The target is a bacterial thioredoxin domain-containing protein.

Target sequence: MIDFSKNDNLNKIISDNDIAIIQYGSATCMPCHSIKNRITTWQEDHKDIPTYYISLEENMEIAAQRGILSAPTVEVYIEGRLSIQKSGYFSLDEILDKISAVSEQIK

Starting nanobody, numbered sequentially rather than by an antibody scheme: QGQLVESGGGLVQPGGSLRLSCADAGDGFRDNSMAWYRQAPGKERELVARISRTGVIHYADFVKGRFTISRDNAKSTLYLQMNSLKPEDTAMYYCARIVITPSGTVKKYWGQGTRVTVSA

Co-folded model of the target and the binder:
């Protein structure tokens, strides 16, 4: 999982990939580290799917523009379109299983 | 199904080239991923190349730089330029429109196919 930096372009990440996973988090969000690690482990078998971690503290303008109100938030973009957005309490396994299925069917 | 029409197949010698075209008469060409698949006798249909609605391209490993997929959204037409053709490329080639619904269901719509034969 890649830590999003000011050298990255979120719109380009979204448009240049069939599937992209974006996690928003903060340093004080304890579940955020577990989610980040689980996505990182999952990506070992899905290397064609970029995964980015966006720190809310370091990217407040992006968070405001995208309507990100809380951490953790996980977004999945498919073919440049927002397909999944979950915040707070959610099943990460359900999200990742859906993306695995989509990825297999478009290959 | 009757909205996708492939053309450009034929008989060619090894090392030759062909350009396949797929005209999509439907309204959804630019909003969807488009792909070429092939099916050789006795084999399952397999992906050759895919190009997404945003221009992201994926090739099957066997392509090895020999084929180029492209799309012209203004003409609603998908292309496959096939170079350095080999006998193992002999197959029926199908155009597909790949639709991913908001629920995450993937649907594929097929043309009738165009035959490619690579033989001495």
């Amino acid at each position: 999982m890649i830590d999003f930096s000011k050298n990255d372009n979120l719109n380009k990440i979204i448009s240049d990939n069939d599937i992209a996973i974006i996690q928003y988090g903060s340093a004080t969000c304890m579940p955020c580290h577990s989610i980040k690690n689980r996505i990182t482990t999952w990506q070992e078998d899905h290397k064609d799917i970029p995964t980015y971690y966006i720190s809310l503290e370091e990217n407040m303008e992006i968070a405001a523009q995208r309507g990100i109100l809380s951490a953790p938030t996980v977004e999945v973009y498919i073919e440049g379109r927002l397909s999944i957005q979950k915040s707070g309490y959610f099943s990460l396994d359900e999200i990742l299983d859906k993306i695995s299925a989509v990825s297999e069917q478009i290959k | 199904q009757g909205q996708l029409v492939e053309s450009g197949g034929g008989l060619v010698q090894p090392g030759g080239s062909l350009r396949l075209s797929c005209a999509d008469a439907g309204d959804g060409f630019r909003d969807n991923s488009m792909a070429w698949y092939r099916q050789a006798p006795g084999k399952e249909r397999e992906l050759v190349a895919r190009i997404s609605r945003t221009g992201v391209i994926h090739y099957a490993d066997f392509v090895k730089g020999r084929f180029t997929i492209s799309r012209d959204n203004a003409k609603s037409t998908l292309y496959l330029q096939m170079n350095s053709l080999k006998p193992e490329d002999t197959a029926m080639y199908y155009c597909a429109r790949i639709v991913i619904t908001p629920s995450g269901t993937v649907k594929k719509y097929w043309g009738q196919g165009t035959r490619v034969t690579v033989s001495a």

All structures and binding effects described here are computed predictions, not measurements.

The first trial puts arginine in place of binder Val56, a CDR2 residue that rests against target Asp16 and Asn17. The mutation appears to leave predicted affinity lower, and valine stays. Arginine might seem suited to this acidic patch, but the variant cannot be placed reliably on the target, so no contacts explain the result.

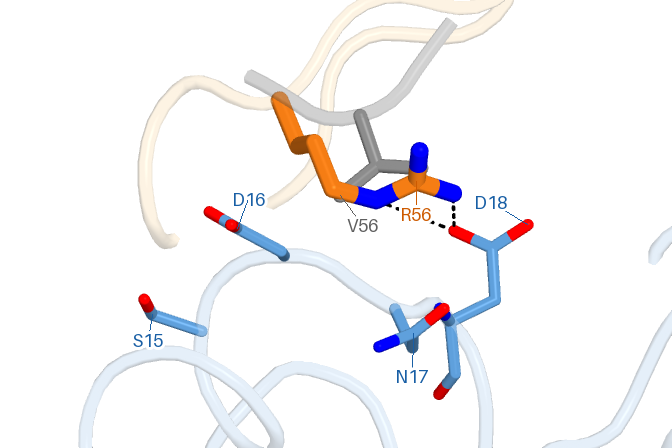
Arginine (orange) in place of binder Val56 (gray), with target Ser15, Asp16, Asn17 and Asp18 (blue). Each close-up shows one of several predicted models, with close polar atoms joined by dashes; the discussion ignores those that don't recur across predictions.

Lysine in place of Val56 alters the same contact with target Asp16 and Asn17. This variant is predicted to be less able to bind than the starting design and is set aside. Lysine touches both residues but forms no salt bridge, so it probably adds flexibility and a desolvation cost for little return.

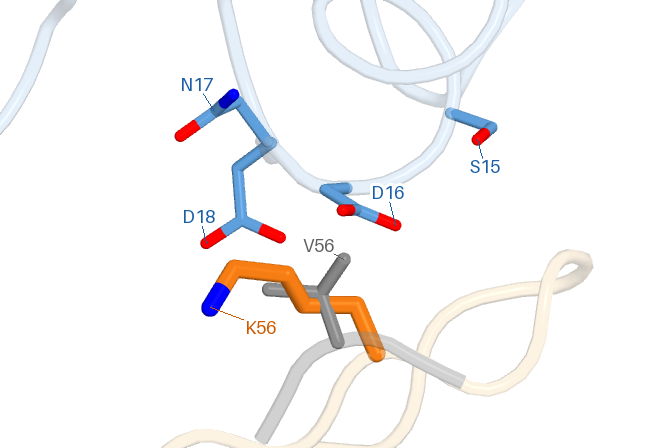
Lysine in place of binder Val56, with target Ser15, Asp16, Asn17 and Asp18.

The next trial combines isoleucine in place of Met34 in CDR1 with asparagine in place of His58 in CDR2. Neither original residue contacts the target consistently. The computed verdict is that the pair stabilizes binding, and both mutations are carried forward. Asn58 gains a hydrogen bond to target Asp18, while Ile34 makes no lasting contact. That bond is a plausible cause, although the two mutations are not separated here.

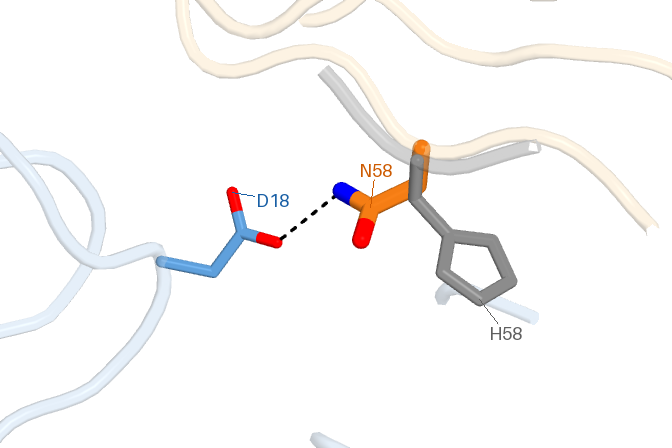
Asparagine in place of binder His58, with target Asp18.

Leucine in place of binder Lys107 changes a CDR3 residue with no regular target contact. Should the binder carry it, affinity is expected to hold about steady, and lysine is retained. Leucine also fails to engage the target, which may be why removing the charge matters little.

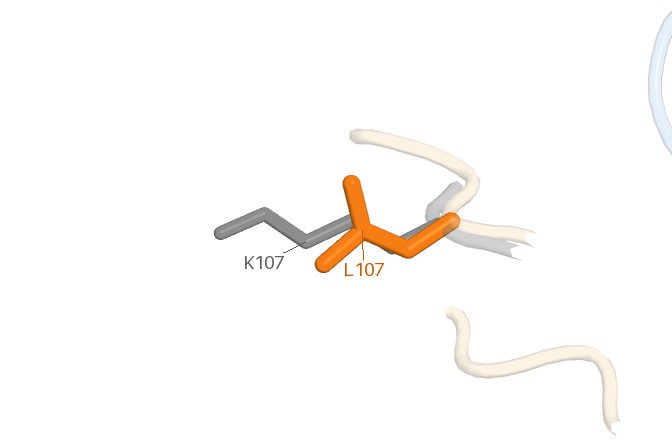
Leucine in place of binder Lys107, with no target residue near enough to show.

Glutamate in place of Val56 replaces a side chain that now lies against target Asp16, Asn17 and Asp18. The variant is dropped, as it is predicted to bind far worse than the best design so far. No dependable binding geometry emerges, though repulsion between the added carboxylate and the two aspartates is a reasonable inference.

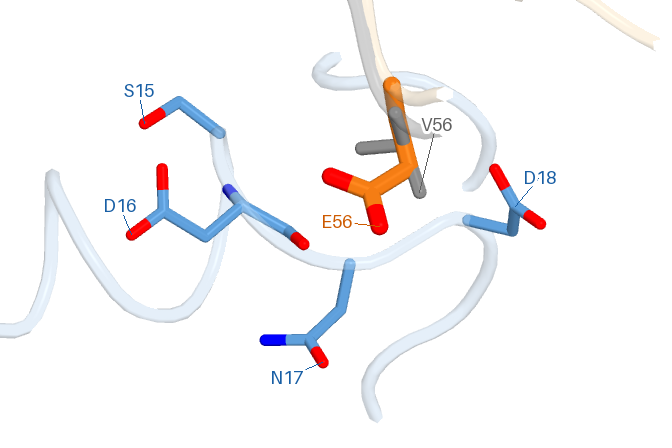
Glutamate in place of binder Val56, with target Ser15, Asp16, Asn17 and Asp18.

Alanine in place of Asp31 in CDR1 is paired with tyrosine in place of Arg53 in CDR2. Asp31 grazes target Arg81. Arg53 hydrogen-bonds to the backbone of target Glu79 and lies against Glu79 and the like-charged Arg81. In the model, this variant seems to bind less strongly than the best design so far and is not kept. Tyr53 preserves the packing and backbone bond, and both it and the Ala31 backbone hydrogen-bond to target Arg81. These apparently favorable contacts do not explain the loss.

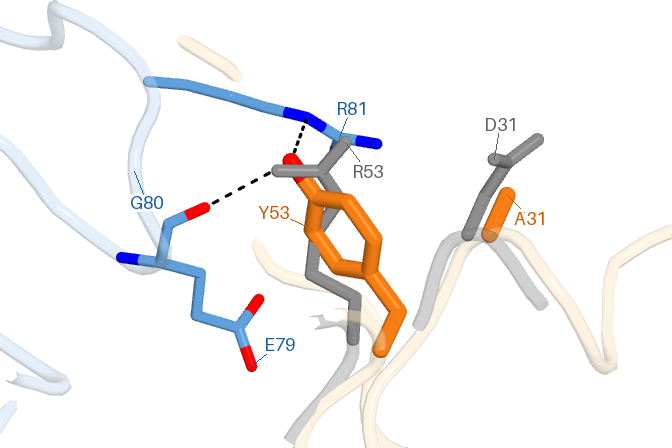
Tyrosine in place of binder Arg53 and alanine in place of Asp31, with target Glu79, Gly80 and Arg81.

Tyrosine in place of Thr54 in CDR2 comes with tryptophan in place of Gly104 in CDR3. Thr54 hydrogen-bonds to the backbone of target Ser15, and Gly104 only brushes target Ser83, Lys98 and Val102. It would seem that the pair lowers predicted affinity, and neither is retained. Trp104 covers those three target residues plus Val76, Ile78 and Ile84. Tyr54 meets target Ser15, Glu79 and Gly80 without the hydrogen bond, and binder Val56 loses touch with target Asn17. Disruption in CDR2 may outweigh the added packing, but either mutation could be responsible.

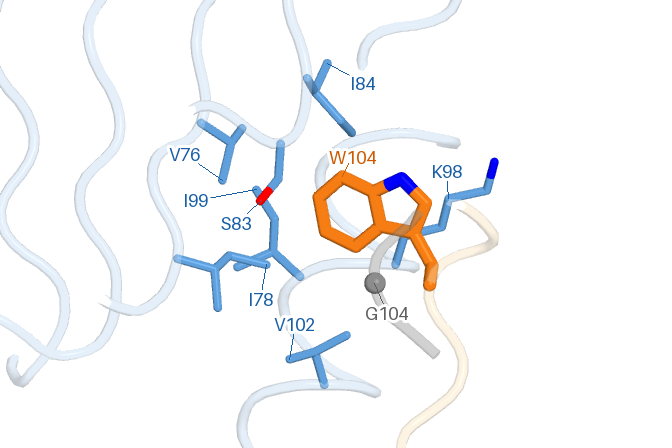
Tryptophan in place of binder Gly104, with target Val76, Ile78, Ser83, Ile84, Lys98, Ile99 and Val102.

Glutamine in place of Arg53, which lies along target Glu79 and Arg81, is combined with histidine in place of Asn58, which bonds to target Asp18. The resulting binder is predicted to be less able to bind and is discarded. Gln53 keeps the bond to the target Glu79 backbone but loses the packing, and His58 no longer engages the target. Relieving the repulsion between the arginines apparently does not compensate.

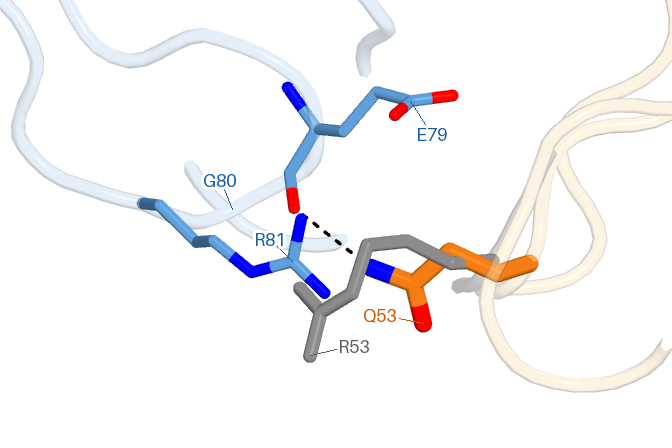
Glutamine in place of binder Arg53, with target Glu79, Gly80 and Arg81.

Aspartate in place of Asn58, the hydrogen-bond partner of target Asp18, is tried with leucine in place of Gly104, which skims target Ser83, Lys98 and Val102. The change is computed to be stabilizing for binding, and this variant becomes the best design so far. Leu104 rests on target Lys98, and its backbone bonds to target Gln105. Asp58 sits against target Asp48 despite their like charges.

The binder also shifts. Its Arg50 gains a salt bridge to target Asp48, its Ser33 switches from target Glu79 to Asp18, and its Tyr37 replaces Arg50 in bonding to the target Ile106 backbone. Binder Arg53 loses its bond to target Glu79. The added packing and salt bridge may account for the gain, but neither mutation can be credited alone.

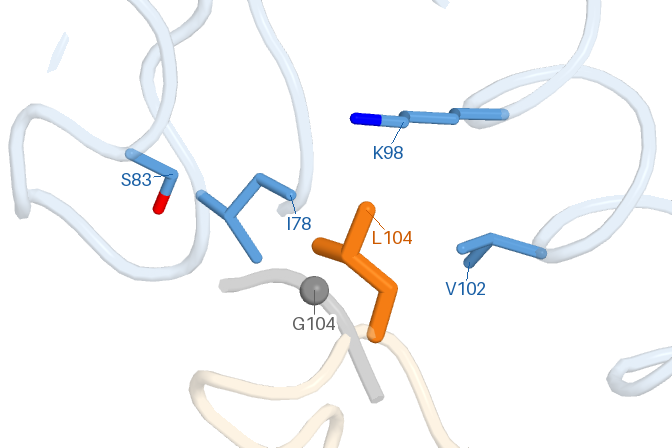
Leucine in place of binder Gly104, with target Ile78, Ser83, Lys98 and Val102.

Alanine in place of Ser33 in CDR1 accompanies isoleucine in place of Leu104. Ser33 bonds to target Asp18, and Leu104 contacts target Lys98 and Gln105. If the binder carries both mutations, its affinity is expected to fall, so they are left out. Ala33 scarcely reaches Asp18, and Ile104 moves onto target Ile78 and Ile84. Losing the serine hydroxyl or the leucine contacts may cost more than is recovered elsewhere, including a salt bridge from binder Arg53 to target Asp18.

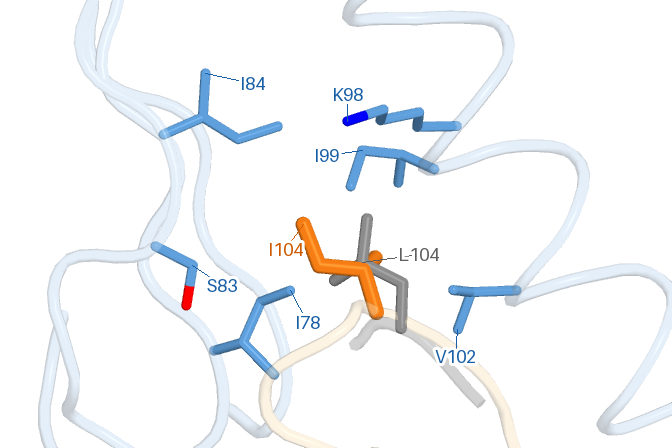
Isoleucine in place of binder Leu104, with target Ile78, Ser83, Ile84, Lys98, Ile99 and Val102.

Phenylalanine in place of Arg50 changes a CDR2 residue that forms salt bridges with target Asp18 and Asp48 and leans on target Ile106. This variant is dropped, with weaker predicted binding. The ring still meets Ile106, but both salt bridges disappear, as do hydrogen bonds from binder Ser52 and Thr54 to the target Asp16 backbone. The site likely needs positive charge as well as bulk.

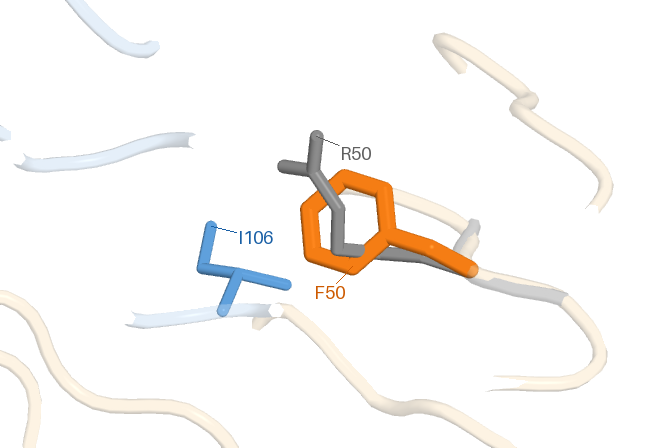
Phenylalanine in place of binder Arg50, with target Ile106 and the earlier binder overlaid on the new pose.

Serine in place of Asn32 in CDR1 is paired with leucine in place of Ile100 in CDR3. Asn32 lightly touches target Glu79. Ile100 nestles against target Ile19, Ile78 and Val102, and its backbone bonds to target Glu79 and Arg81. The modelled variant seems to bind about as strongly as the best design so far, which stands. Ser32 has no steady partner, while Leu100 keeps target Ile19 and Ile78 and adds packing against Asp18, Glu79 and Ile106. New contacts from binder Pro102 to target Arg81 and Ser83 may offset lost bonds to target Gln105.

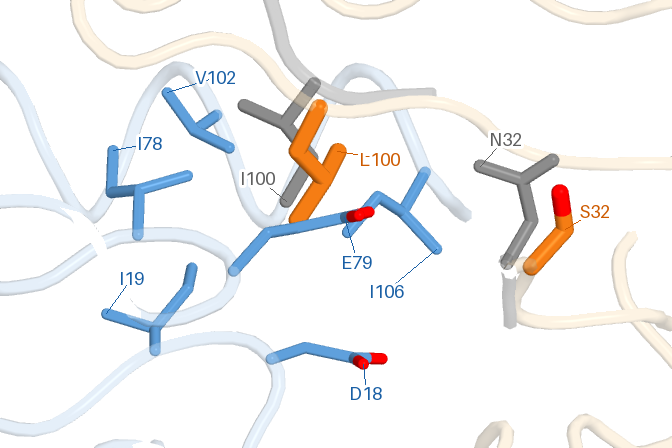
Leucine in place of binder Ile100 and serine in place of Asn32, with target Asp18, Ile19, Ile78, Glu79, Val102 and Ile106.

Phenylalanine in place of Ile100, at that same hydrophobic patch, comes with asparagine in place of Thr105, a CDR3 residue that grazes target Gln105. The pair appears to leave computed affinity lower and is not adopted. Phe100 contacts target Ile78, Glu79, Val102 and Ile106, and Asn105 bonds to target Lys98. The binder shifts, and position 100 loses its backbone hydrogen bonds. The ring may fit less well than an aliphatic chain, although its effect is not isolated.

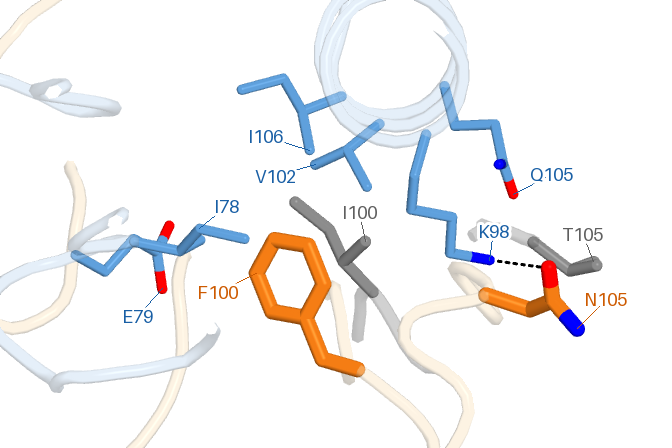
Phenylalanine in place of binder Ile100 and asparagine in place of Thr105, with target Ile78, Glu79, Lys98, Val102, Gln105 and Ile106 and the earlier binder overlaid on the new pose.

Isoleucine in place of Arg50 again replaces the partner of target Asp18, Asp48 and Ile106. This mutation is predicted to leave the binder far less able to bind, and arginine stays. Ile50 forms no salt bridges and hardly reaches target Ile106. Losing the packing as well as the charge could explain why it fares worse than phenylalanine.

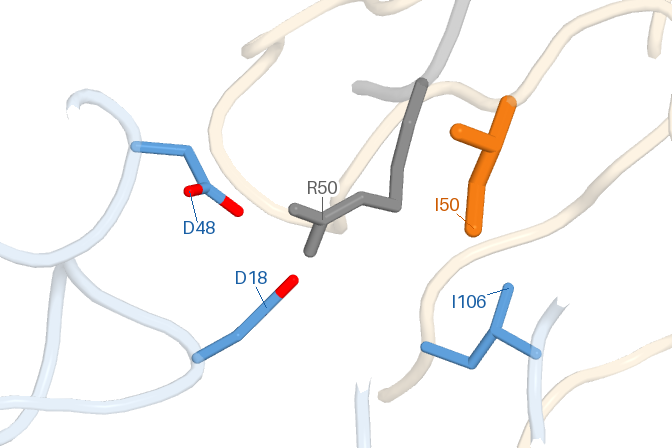
Isoleucine in place of binder Arg50, with target Asp18, Asp48 and Ile106.

Tyrosine in place of binder Val106 alters a CDR3 residue that sits against the target helix at Val102, Gln105 and Ile106. The predicted verdict is strongly destabilizing for binding, so valine is kept. Tyrosine retains those contacts and adds a hydrogen bond to target Glu79, but the binder moves. Its framework residues Tyr37 and Leu47 lose their respective interactions with target Ile106 and Lys107, suggesting that the ring is too large for this site.

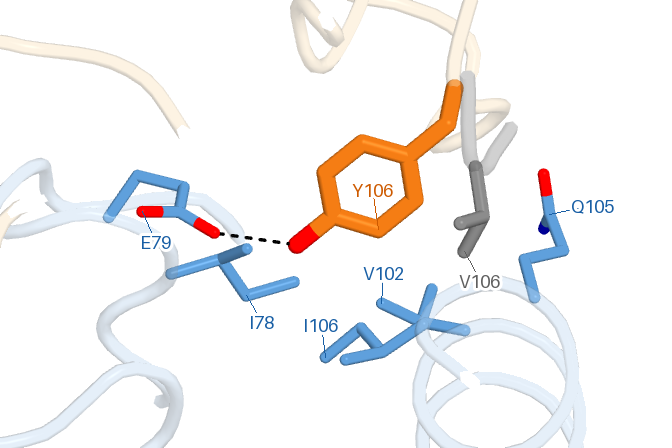
Tyrosine in place of binder Val106, with target Ile78, Glu79, Val102, Gln105 and Ile106.

Isoleucine in place of binder Thr105 changes a residue in only marginal contact with target Gln105. Should the binder carry it, affinity is expected to rise, and the mutation is carried forward. Ile105 itself has no persistent target contact. The binder shifts, restoring hydrogen bonds from its Ser33 and Arg53 to target Glu79 and from its Arg50 to the target Ile106 backbone, while giving up others and the salt bridge to target Asp48. An indirect effect on CDR3 shape is possible, but the contacts do not settle the cause.

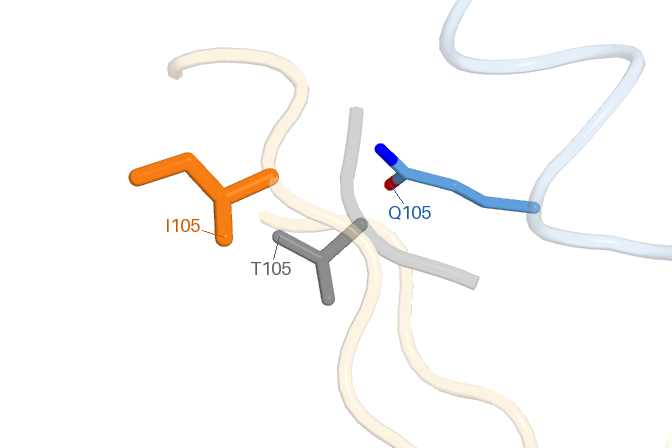
Isoleucine in place of binder Thr105, with target Gln105.

Serine in place of Thr54 removes a methyl group from the residue that bonds to the target Ser15 backbone. The variant is dropped because it is predicted to bind worse. Ser54 only brushes Ser15. Since tyrosine also loses this bond, threonine's branched shape probably holds the hydroxyl in position.

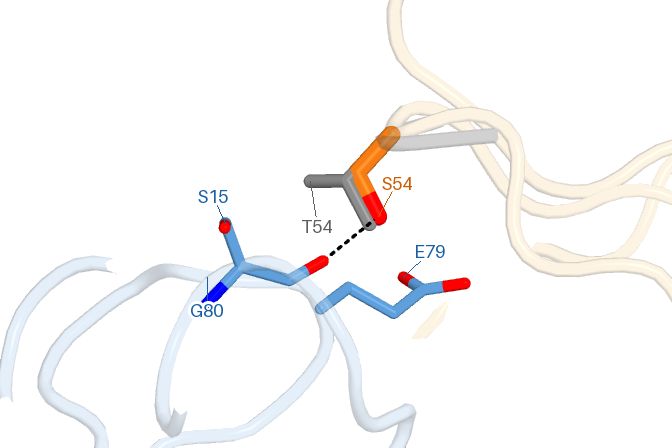
Serine in place of binder Thr54, with target Ser15, Glu79 and Gly80.

The best design overall carries isoleucine in place of Met34, aspartate in place of His58, leucine in place of Gly104 and isoleucine in place of Thr105. It is predicted to bind far better than the starting nanobody, and its interface is modelled with confidence.

Final sequence: QGQLVESGGGLVQPGGSLRLSCADAGDGFRDNSIAWYRQAPGKERELVARISRTGVIDYADFVKGRFTISRDNAKSTLYLQMNSLKPEDTAMYYCARIVITPSLIVKKYWGQGTRVTVSA

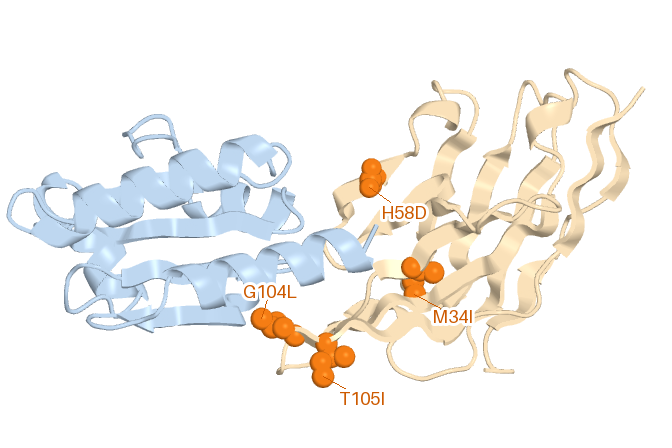
The final complex, with the target in pale blue, the binder in pale orange and the mutated side chains as orange spheres.

The predictions favor a binder that meets the target's acidic loops with well-placed polar groups. Binder Arg50 pairs with target Asp18 while covering target Ile106, binder Ser33 and Arg53 hydrogen-bond to target Glu79, and binder Thr54 holds the target Ser15 backbone. A compact, uncharged Val56 suits the surface from target Asp16 to Asp18. In CDR3, they favor aliphatic residues against target Ile78, Ile84 and the helix from Lys98 to Ile106: isoleucine or perhaps leucine at binder position 100, leucine at 104 and valine at 106. Binder Ile105 seems to help indirectly, while the gains with Ile34, Asp58 and Leu104 come only from paired mutations.

On the binder, the predictions argue against long charged residues at 56, especially glutamate, hydrophobic replacements for Arg50, serine at 54 and tyrosine at 106. No variant that adds an aromatic ring improves predicted binding, even where the ring touches more of the target.